# Side-chain swaps in a minibinder against an Asteraceae HMA domain

A binding site built from β-strands and a neighbouring helix poses a mixed chemical problem. Backbone groups need hydrogen-bond partners, nonpolar surfaces need covering, and charged side chains need water or compatible neighbours. The target here, an HMA domain-containing protein from the Asteraceae, presents all three to an 80-residue minibinder. Every structure and binding outcome below is computed, and nothing has been measured.

Target sequence: MQPKCGKCRTKAMMAAAKALGVNSVELQGENKNQMVVIGDGVDAAALTSSVRKKVKNASLEMVEEL

Starting binder: NIAALGLPGIRFRIRFQFGNPSANETLVRLAYRLLGERKFRATVQVLRALEVMEPKSPAEAEYVRSAVAYIKRRIERALN

In silico complex, binder last:
């Protein structure tokens, strides 16, 4: 697998950063295998679709209201 | 009323996992967990994500649709 494709993850981060309402995007975890998005009024469905266009094996893991 | 659970003005933290794809069943379980914790806006976000993911088979599609419909009904009852 190429789960460590830095270019793909960067593209996913850029896609997330362009989404309506997103304030910040950060890679987290020891292997940078998690992407955390914080934003106001963010549509998780639209965000998931945009991210998965760049990284097909990206999956929604958690949603928390702040 | 589930429509009152809109997104404007609500701040979310959303986490994705790379390299370990969730099955639709895993997302349904997340929705049930959030529902049980009465985190309705987060639950609705997960339901919306489920509705845009591609199921692997017609049987999975029906399972997801049924779960989403049921969870929506539970939220509506809880808000009334």
């Amino acid at each position: 697998m190429q789960p460590k494709c830095g270019k793909c993850r960067t593209k996913a981060m850029m896609a997330a950063a362009k989404a309506l309402g997103v304030n910040s995007v950060e890679l987290q975890g020891e292997n940078k295998n998690q992407m955390v998005v914080i934003g106001d009024g963010v549509d998780a469905a639209a965000l998931t679709s945009s991210v998965r266009k760049k990284v097909k094996n990206a999956s929604l893991e958690m949603v928390e209201e702040l | 009323n589930i429509a009152a659970l809109g997104l404007p003005g609500i701040r979310f933290r959303i986490r994705f996992q790379f390299g370990n794809p969730s099955a639709n069943e895993t997302l349904v379980r997340l929705a049930y967990r959030l529902l049980g914790e009465r985190k309705f806006r987060a639950t609705v976000q997960v339901l919306r994500a489920l509705e845009v993911m591609e199921p692997k088979s017609p049987a999975e599609a029906e399972y997801v649709r049924s779960a989403v419909a049921y969870i929506k009904r539970r939220i509506e009852r809880a808000l009334n």

In the starting model, the binder's first strand pairs with target backbone on both sides, along Asn33 to Gly39 and Ser59 to Leu66, while two binder helices lie alongside. Each variant is made from the incumbent, the best design so far, and compared with it.

## Arginine 15 to glutamine and arginine 48 to glutamate

On the binder's strand, Arg15 lies against target Gln34, Val36 and Met62 and forms a salt bridge with Glu61. Binder Arg48, in the second helix, grazes target Ala45.

Together, these swaps probably leave the binder holding the target less tightly, and neither is kept. Gln15 retains the backbone pairing but offers target Glu61 only a neutral hydrogen bond, while Glu48 brings a like charge near target Asp43. Binder Arg13 also loses its salt bridge to target Glu64. Poorer charge matching is a plausible cause, though it cannot be assigned to one swap.

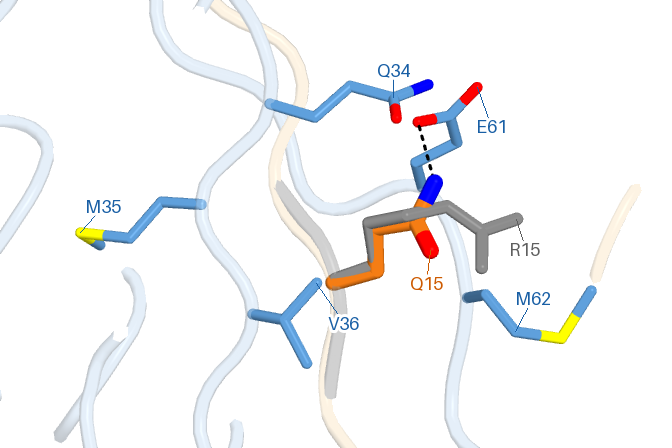
Arginine 15 to glutamine near target Val36, Glu61 and Met62, with the old side chain gray, the new one orange and target residues blue. Here and below, any dashes link polar atoms that lie close in one sampled model; the description keeps to bonds found in a majority of the models.

## Phenylalanine 16 to glutamine and alanine 42 to tyrosine

The binder's strand residue Phe16 sits among target Met35, Leu47, Thr48, Val51 and Leu60. Its Ala42, in the second helix, touches target Val63.

Against the target, this variant is predicted to perform far worse than the incumbent, and it is dropped. No reliable bound arrangement emerges, so new contacts cannot be read. An amide may be ill suited to the nonpolar pocket, tyrosine may be too large for alanine's space, or both.

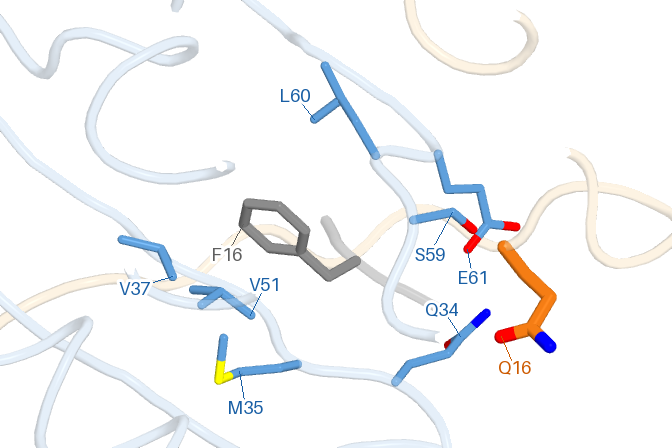
Phenylalanine 16 to glutamine, laid onto the earlier design's pose, with target Met35, Val51 and Leu60.

## Phenylalanine 12 to lysine and glutamine 17 to asparagine

Both positions lie on the binder's strand. Phe12 covers target Val63 and Glu65, while Gln17 rests against target Glu61 and hydrogen-bonds to the backbone of Asn33.

Predicted affinity declines steeply, and the incumbent stays. Backbone pairing survives at both positions, but Lys12 gives up the ring's contacts for a hydrogen bond to the backbone of target Val42, and the shorter Asn17 loses glutamine's side-chain contacts. Uncovering Val63 is a credible cost, although the swaps are not separated.

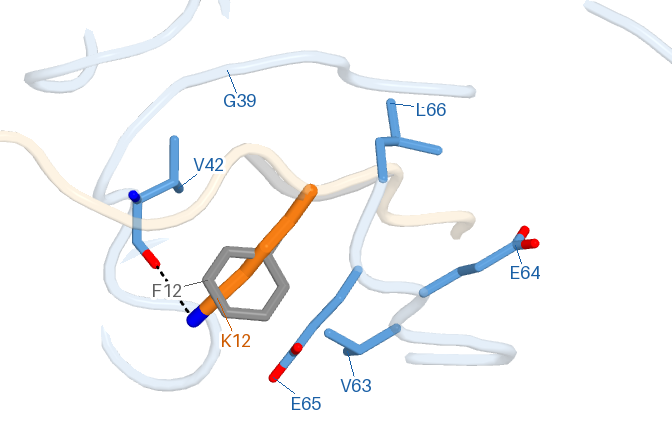
Phenylalanine 12 to lysine, with target Val42, Val63 and Glu65.

## Phenylalanine 18 to tyrosine and methionine 53 to phenylalanine

At the end of the binder's strand, Phe18 nestles among target Arg9, Ala12, Leu27, Asn33, Met35, Val55 and Ala58. The binder's loop residue Met53 only brushes target Arg52.

The computed consequence is greatly weakened binding, so both swaps are discarded. The binder shifts, and its strand pairs in a different register. Tyr18 leaves the pocket and merely skims target Asn57, while Phe53 meets target Thr48 and Arg52. The pocket may not accommodate a hydroxyl, but the new ring at 53 could also drive the shift.

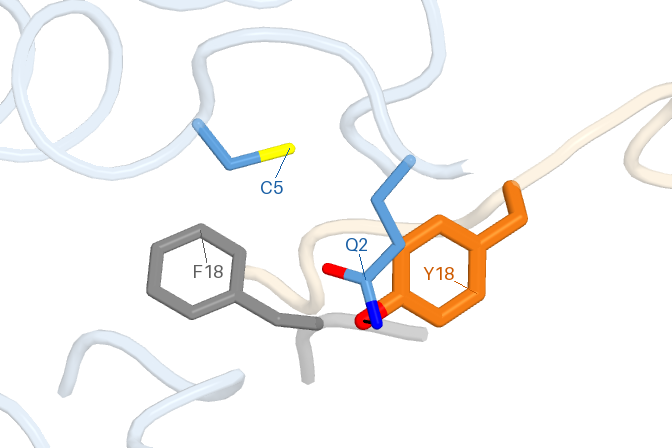
Phenylalanine 18 to tyrosine, with the old binder laid onto the new pose and target Gln2 and Cys5 drawn.

## Leucine 7 to phenylalanine and glutamine 17 to leucine

Binder Leu7, in the loop before the strand, touches target Gly41 and Asp43. Binder Gln17 bonds to the backbone of target Asn33 and lies against Glu61.

The variant's predicted affinity increases, and it becomes the incumbent with both swaps. Phe7 rests on target Gly41, and Leu17 lies against target Asn33 and Glu61 with strand pairing intact. Binder Arg48 also gains a salt bridge to target Asp43. A slightly altered fit may be responsible, but neither swap can be credited alone.

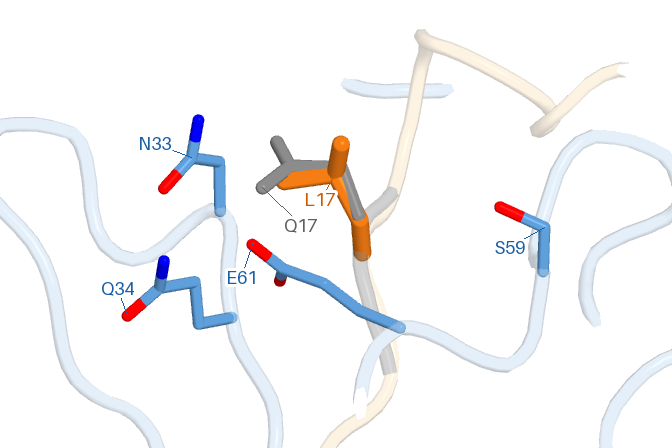
Glutamine 17 to leucine, with target Asn33, Gln34, Ser59 and Glu61.

## Asparagine 20 to leucine and arginine 48 to lysine

The binder's loop residue Asn20 makes a backbone hydrogen bond to target Ser59, and its Arg48 now pairs with target Asp43.

These swaps probably leave the binder attached about as tightly, and the incumbent stands. Leu20 and Lys48 make only glancing contacts, while binder Leu17 and Gly19 gain backbone hydrogen bonds to target Ser59 and Asn57. The lost salt bridge appears dispensable, unless those bonds compensate.

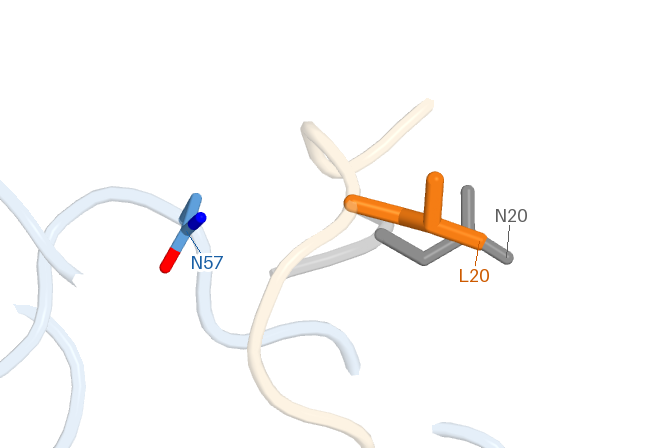
Asparagine 20 to leucine beside target Asn57.

## Proline 21 to phenylalanine

Binder Pro21, in the loop after the strand, touches target Asn57.

The variant is predicted to perform on par with the incumbent and is not adopted. Phe21 reaches target Arg52 instead, and binder Ser22 loses its hydrogen bond to target Ser59. This loop seems to exchange one peripheral contact for another at little cost.

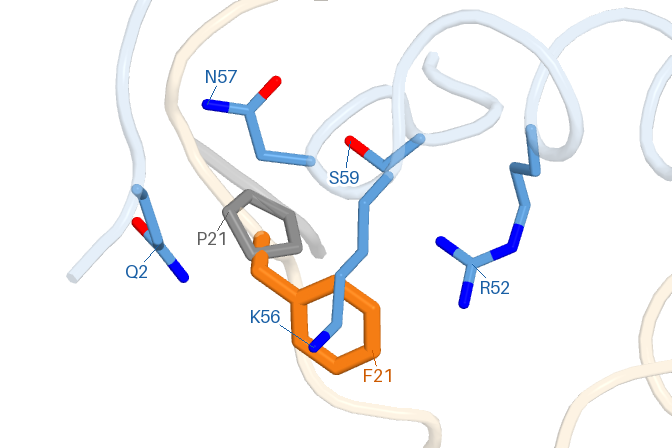
Proline 21 to phenylalanine, with target Arg52, Asn57 and Ser59.

## Isoleucine 10 to arginine

Just before the strand, binder Ile10 pairs through its backbone with target Gly41 and leans on Glu65.

Modelled affinity shows no real departure from the incumbent, which retains isoleucine. Arg10 keeps both contacts and adds a salt bridge to target Glu65. Such a pair may gain little because both charges are already well solvated by water.

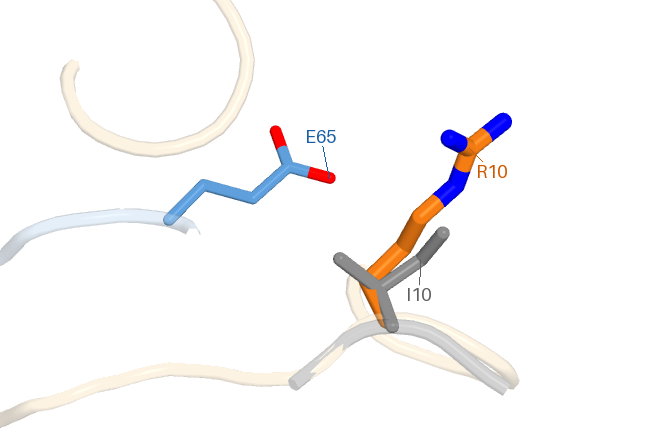
Isoleucine 10 to arginine beside target Glu65.

## Isoleucine 14 to valine and leucine 17 to glutamine

In mid-strand, binder Ile14 contacts target Val42, Ala44 and Leu47. Binder Leu17 lies against target Asn33 and Glu61.

The expected consequence is preserved binding, and neither swap is carried forward. The smaller Val14 still reaches target Leu47 but leaves Val42 and Ala44, while Gln17 recovers its hydrogen bond to the backbone of target Asn33. Slight trimming at 14 seems tolerable, and leucine at 17 does not appear essential.

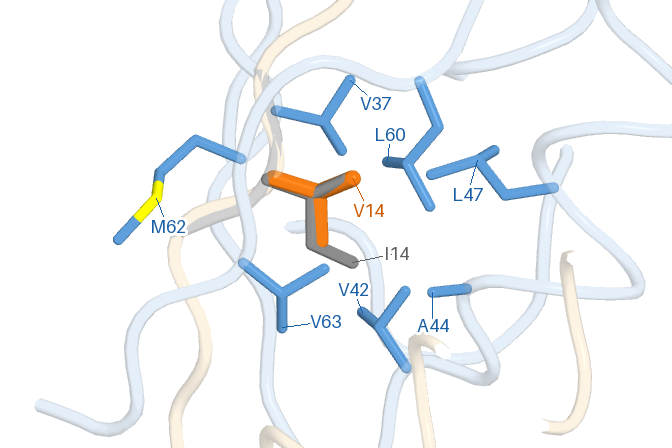
Isoleucine 14 to valine, with target Val42, Ala44 and Leu47.

## Leucine 17 to valine

Binder Leu17, touching target Asn33 and Glu61, is now swapped alone.

Predicted affinity is maintained, and leucine stays. Val17 loses both side-chain contacts but keeps its backbone bond with target Ser59. The position probably contributes mainly through strand pairing, which valine suits well.

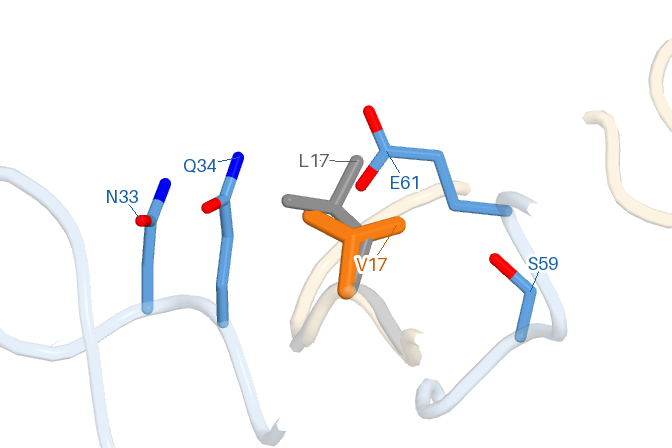
Leucine 17 to valine, with target Asn33, Ser59 and Glu61.

## Arginine 13 to phenylalanine

The binder's strand residue Arg13 stretches over target Val36, Ile38 and Leu66 and forms a salt bridge with Glu64.

Phenylalanine probably leaves the binder holding the target less tightly, so it is rejected. The ring contacts target Val36, Met62, Glu64 and Leu66, without the salt bridge or the Ile38 contact. A wholly nonpolar group may sit poorly against the carboxylate of Glu64.

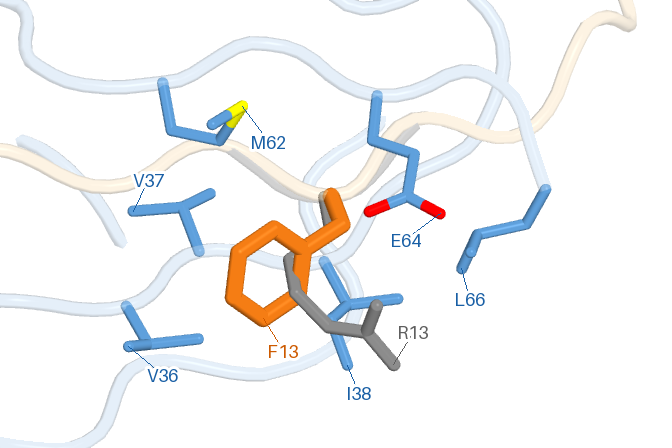
Arginine 13 to phenylalanine, with target Val36, Ile38, Met62, Glu64 and Leu66.

## Alanine 49 to valine

In the binder's second helix, Ala49 falls almost short of target Ala45, Thr48 and Leu60.

This variant is predicted to outperform the incumbent and replaces it. Val49 fits against all of those residues and target Ala44 as well. Since the swap is made alone, the gain belongs to it, most likely because the added methyl groups fill a largely nonpolar gap.

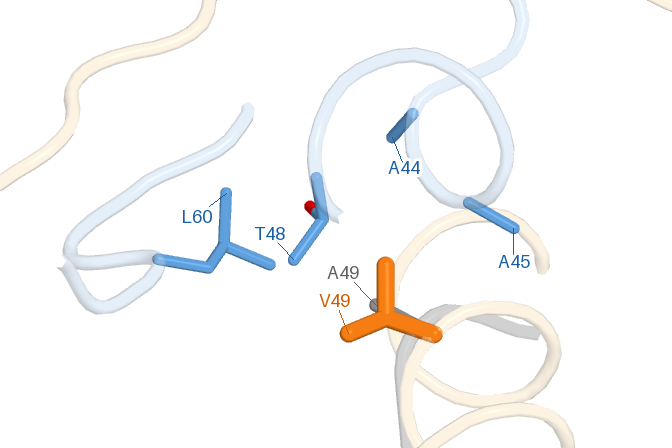
Alanine 49 to valine, with target Ala44, Ala45, Thr48 and Leu60.

## Arginine 13 to histidine

Binder Arg13 still spans target Val36, Ile38 and Leu66 and pairs with Glu64.

Computed affinity is essentially unchanged, and arginine is retained. His13 touches target Ile38, Met62 and Leu66 and forms no salt bridge. Loss of that bridge alone is therefore unlikely to explain the phenylalanine result; histidine's polarity or its contact with Ile38 may make the difference.

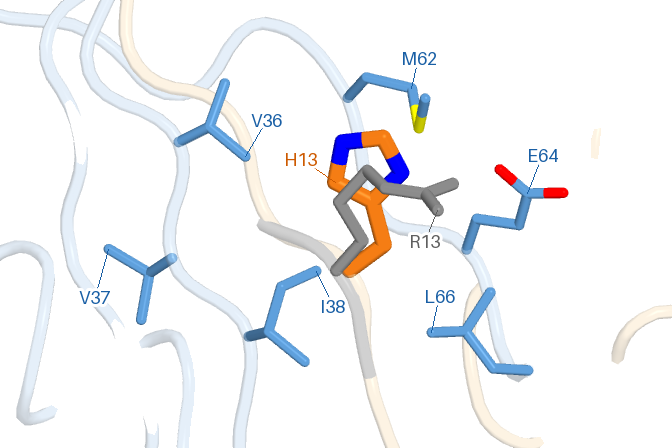
Arginine 13 to histidine, with target Ile38, Met62, Glu64 and Leu66.

## Phenylalanine 7 to leucine and arginine 15 to tryptophan

Binder Phe7 rests on target Gly41. Binder Arg15 covers target Gln34, Val36 and Met62 and pairs with Glu61.

The predicted consequence is preserved binding, and the incumbent remains. Leu7 regains target Asp43, while Trp15 loses the salt bridge but covers arginine's former partners and target Glu64. Broad coverage may substitute for charge here, which would fit the poorer showing of the variant carrying the smaller Gln15, though both results involve a second swap.

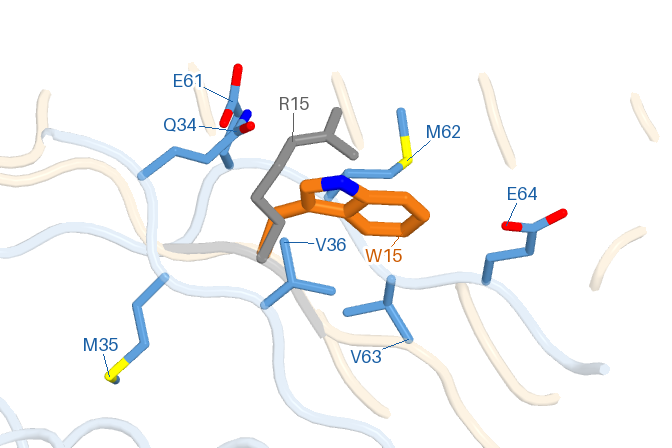
Arginine 15 to tryptophan, with target Gln34, Val36, Glu61, Met62 and Glu64.

## Arginine 13 to lysine

This swap replaces the guanidinium of binder Arg13, which pairs with target Glu64 while its stem crosses Val36, Ile38 and Leu66.

The variant's modelled affinity is maintained, and it is not adopted. Lys13 keeps the nonpolar contacts without the salt bridge. Like histidine, it combines polarity with coverage of target Ile38, which apparently suffices.

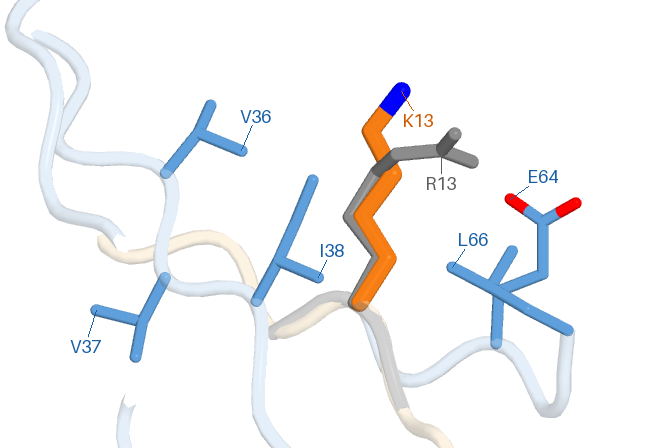
Arginine 13 to lysine, with target Val36, Ile38, Glu64 and Leu66.

## Isoleucine 10 to arginine and leucine 30 to glutamate

Binder Ile10 leans on target Glu65, and Leu30, in the binder's first helix, touches target Met62.

These swaps probably leave the binder gripping the target more tightly, and both are kept. Arg10 again forms a salt bridge with target Glu65. Glu30 retains the Met62 contact and adds a hydrogen bond to the backbone of target Val63. Because Arg10 alone made little difference in an earlier incumbent, Glu30 or the combination is the likelier source, but Glu30 is never tested alone.

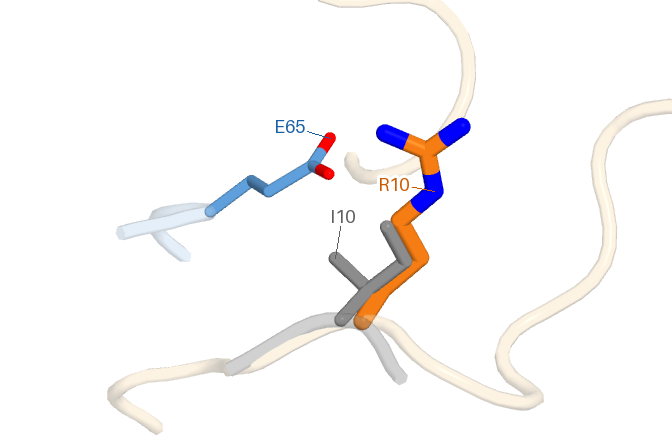
Isoleucine 10 to arginine next to target Glu65.

## The resulting design

The best design carries Phe7, Arg10, Leu17, Glu30 and Val49. It is predicted to bind far better than the starting binder, with a confidently modelled interface.

Final binder: NIAALGFPGRRFRIRFLFGNPSANETLVREAYRLLGERKFRATVQVLRVLEVMEPKSPAEAEYVRSAVAYIKRRIERALN

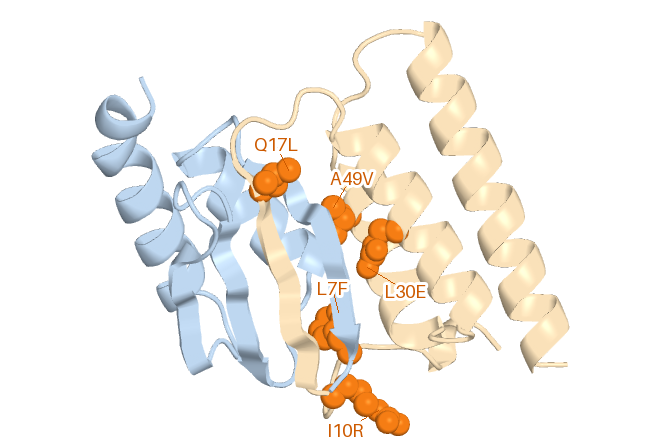
The final complex, with the target pale blue, the binder pale orange and side chains that differ from the start as orange spheres.

## What this target wants from a binder

The predictions favor a binder strand paired with target backbone on both sides and anchored by nonpolar side chains. These are phenylalanine at 12 over target Val63, isoleucine or valine at 14 against Leu47, phenylalanine at 16 between Met35 and Leu60, and phenylalanine at 18 near Ala12 and Val55. From the binder's helices, they favor valine at 49 against target Ala44, Ala45, Thr48 and Leu60 and, more tentatively, glutamate at 30 reaching the backbone of Val63, alongside arginine at 10.

Binder position 13 suits arginine, lysine or histidine, and 15 a large side chain such as arginine or tryptophan. Positions 7, 17, 20 and 21 allow some variety, and individual salt bridges appear to add little. The predictions disfavor phenylalanine at 13. On the evidence of paired swaps only, they also argue against polar replacements for the three anchoring phenylalanines, bulky rings at 42 or 53, and a negative charge at 48 beside target Asp43.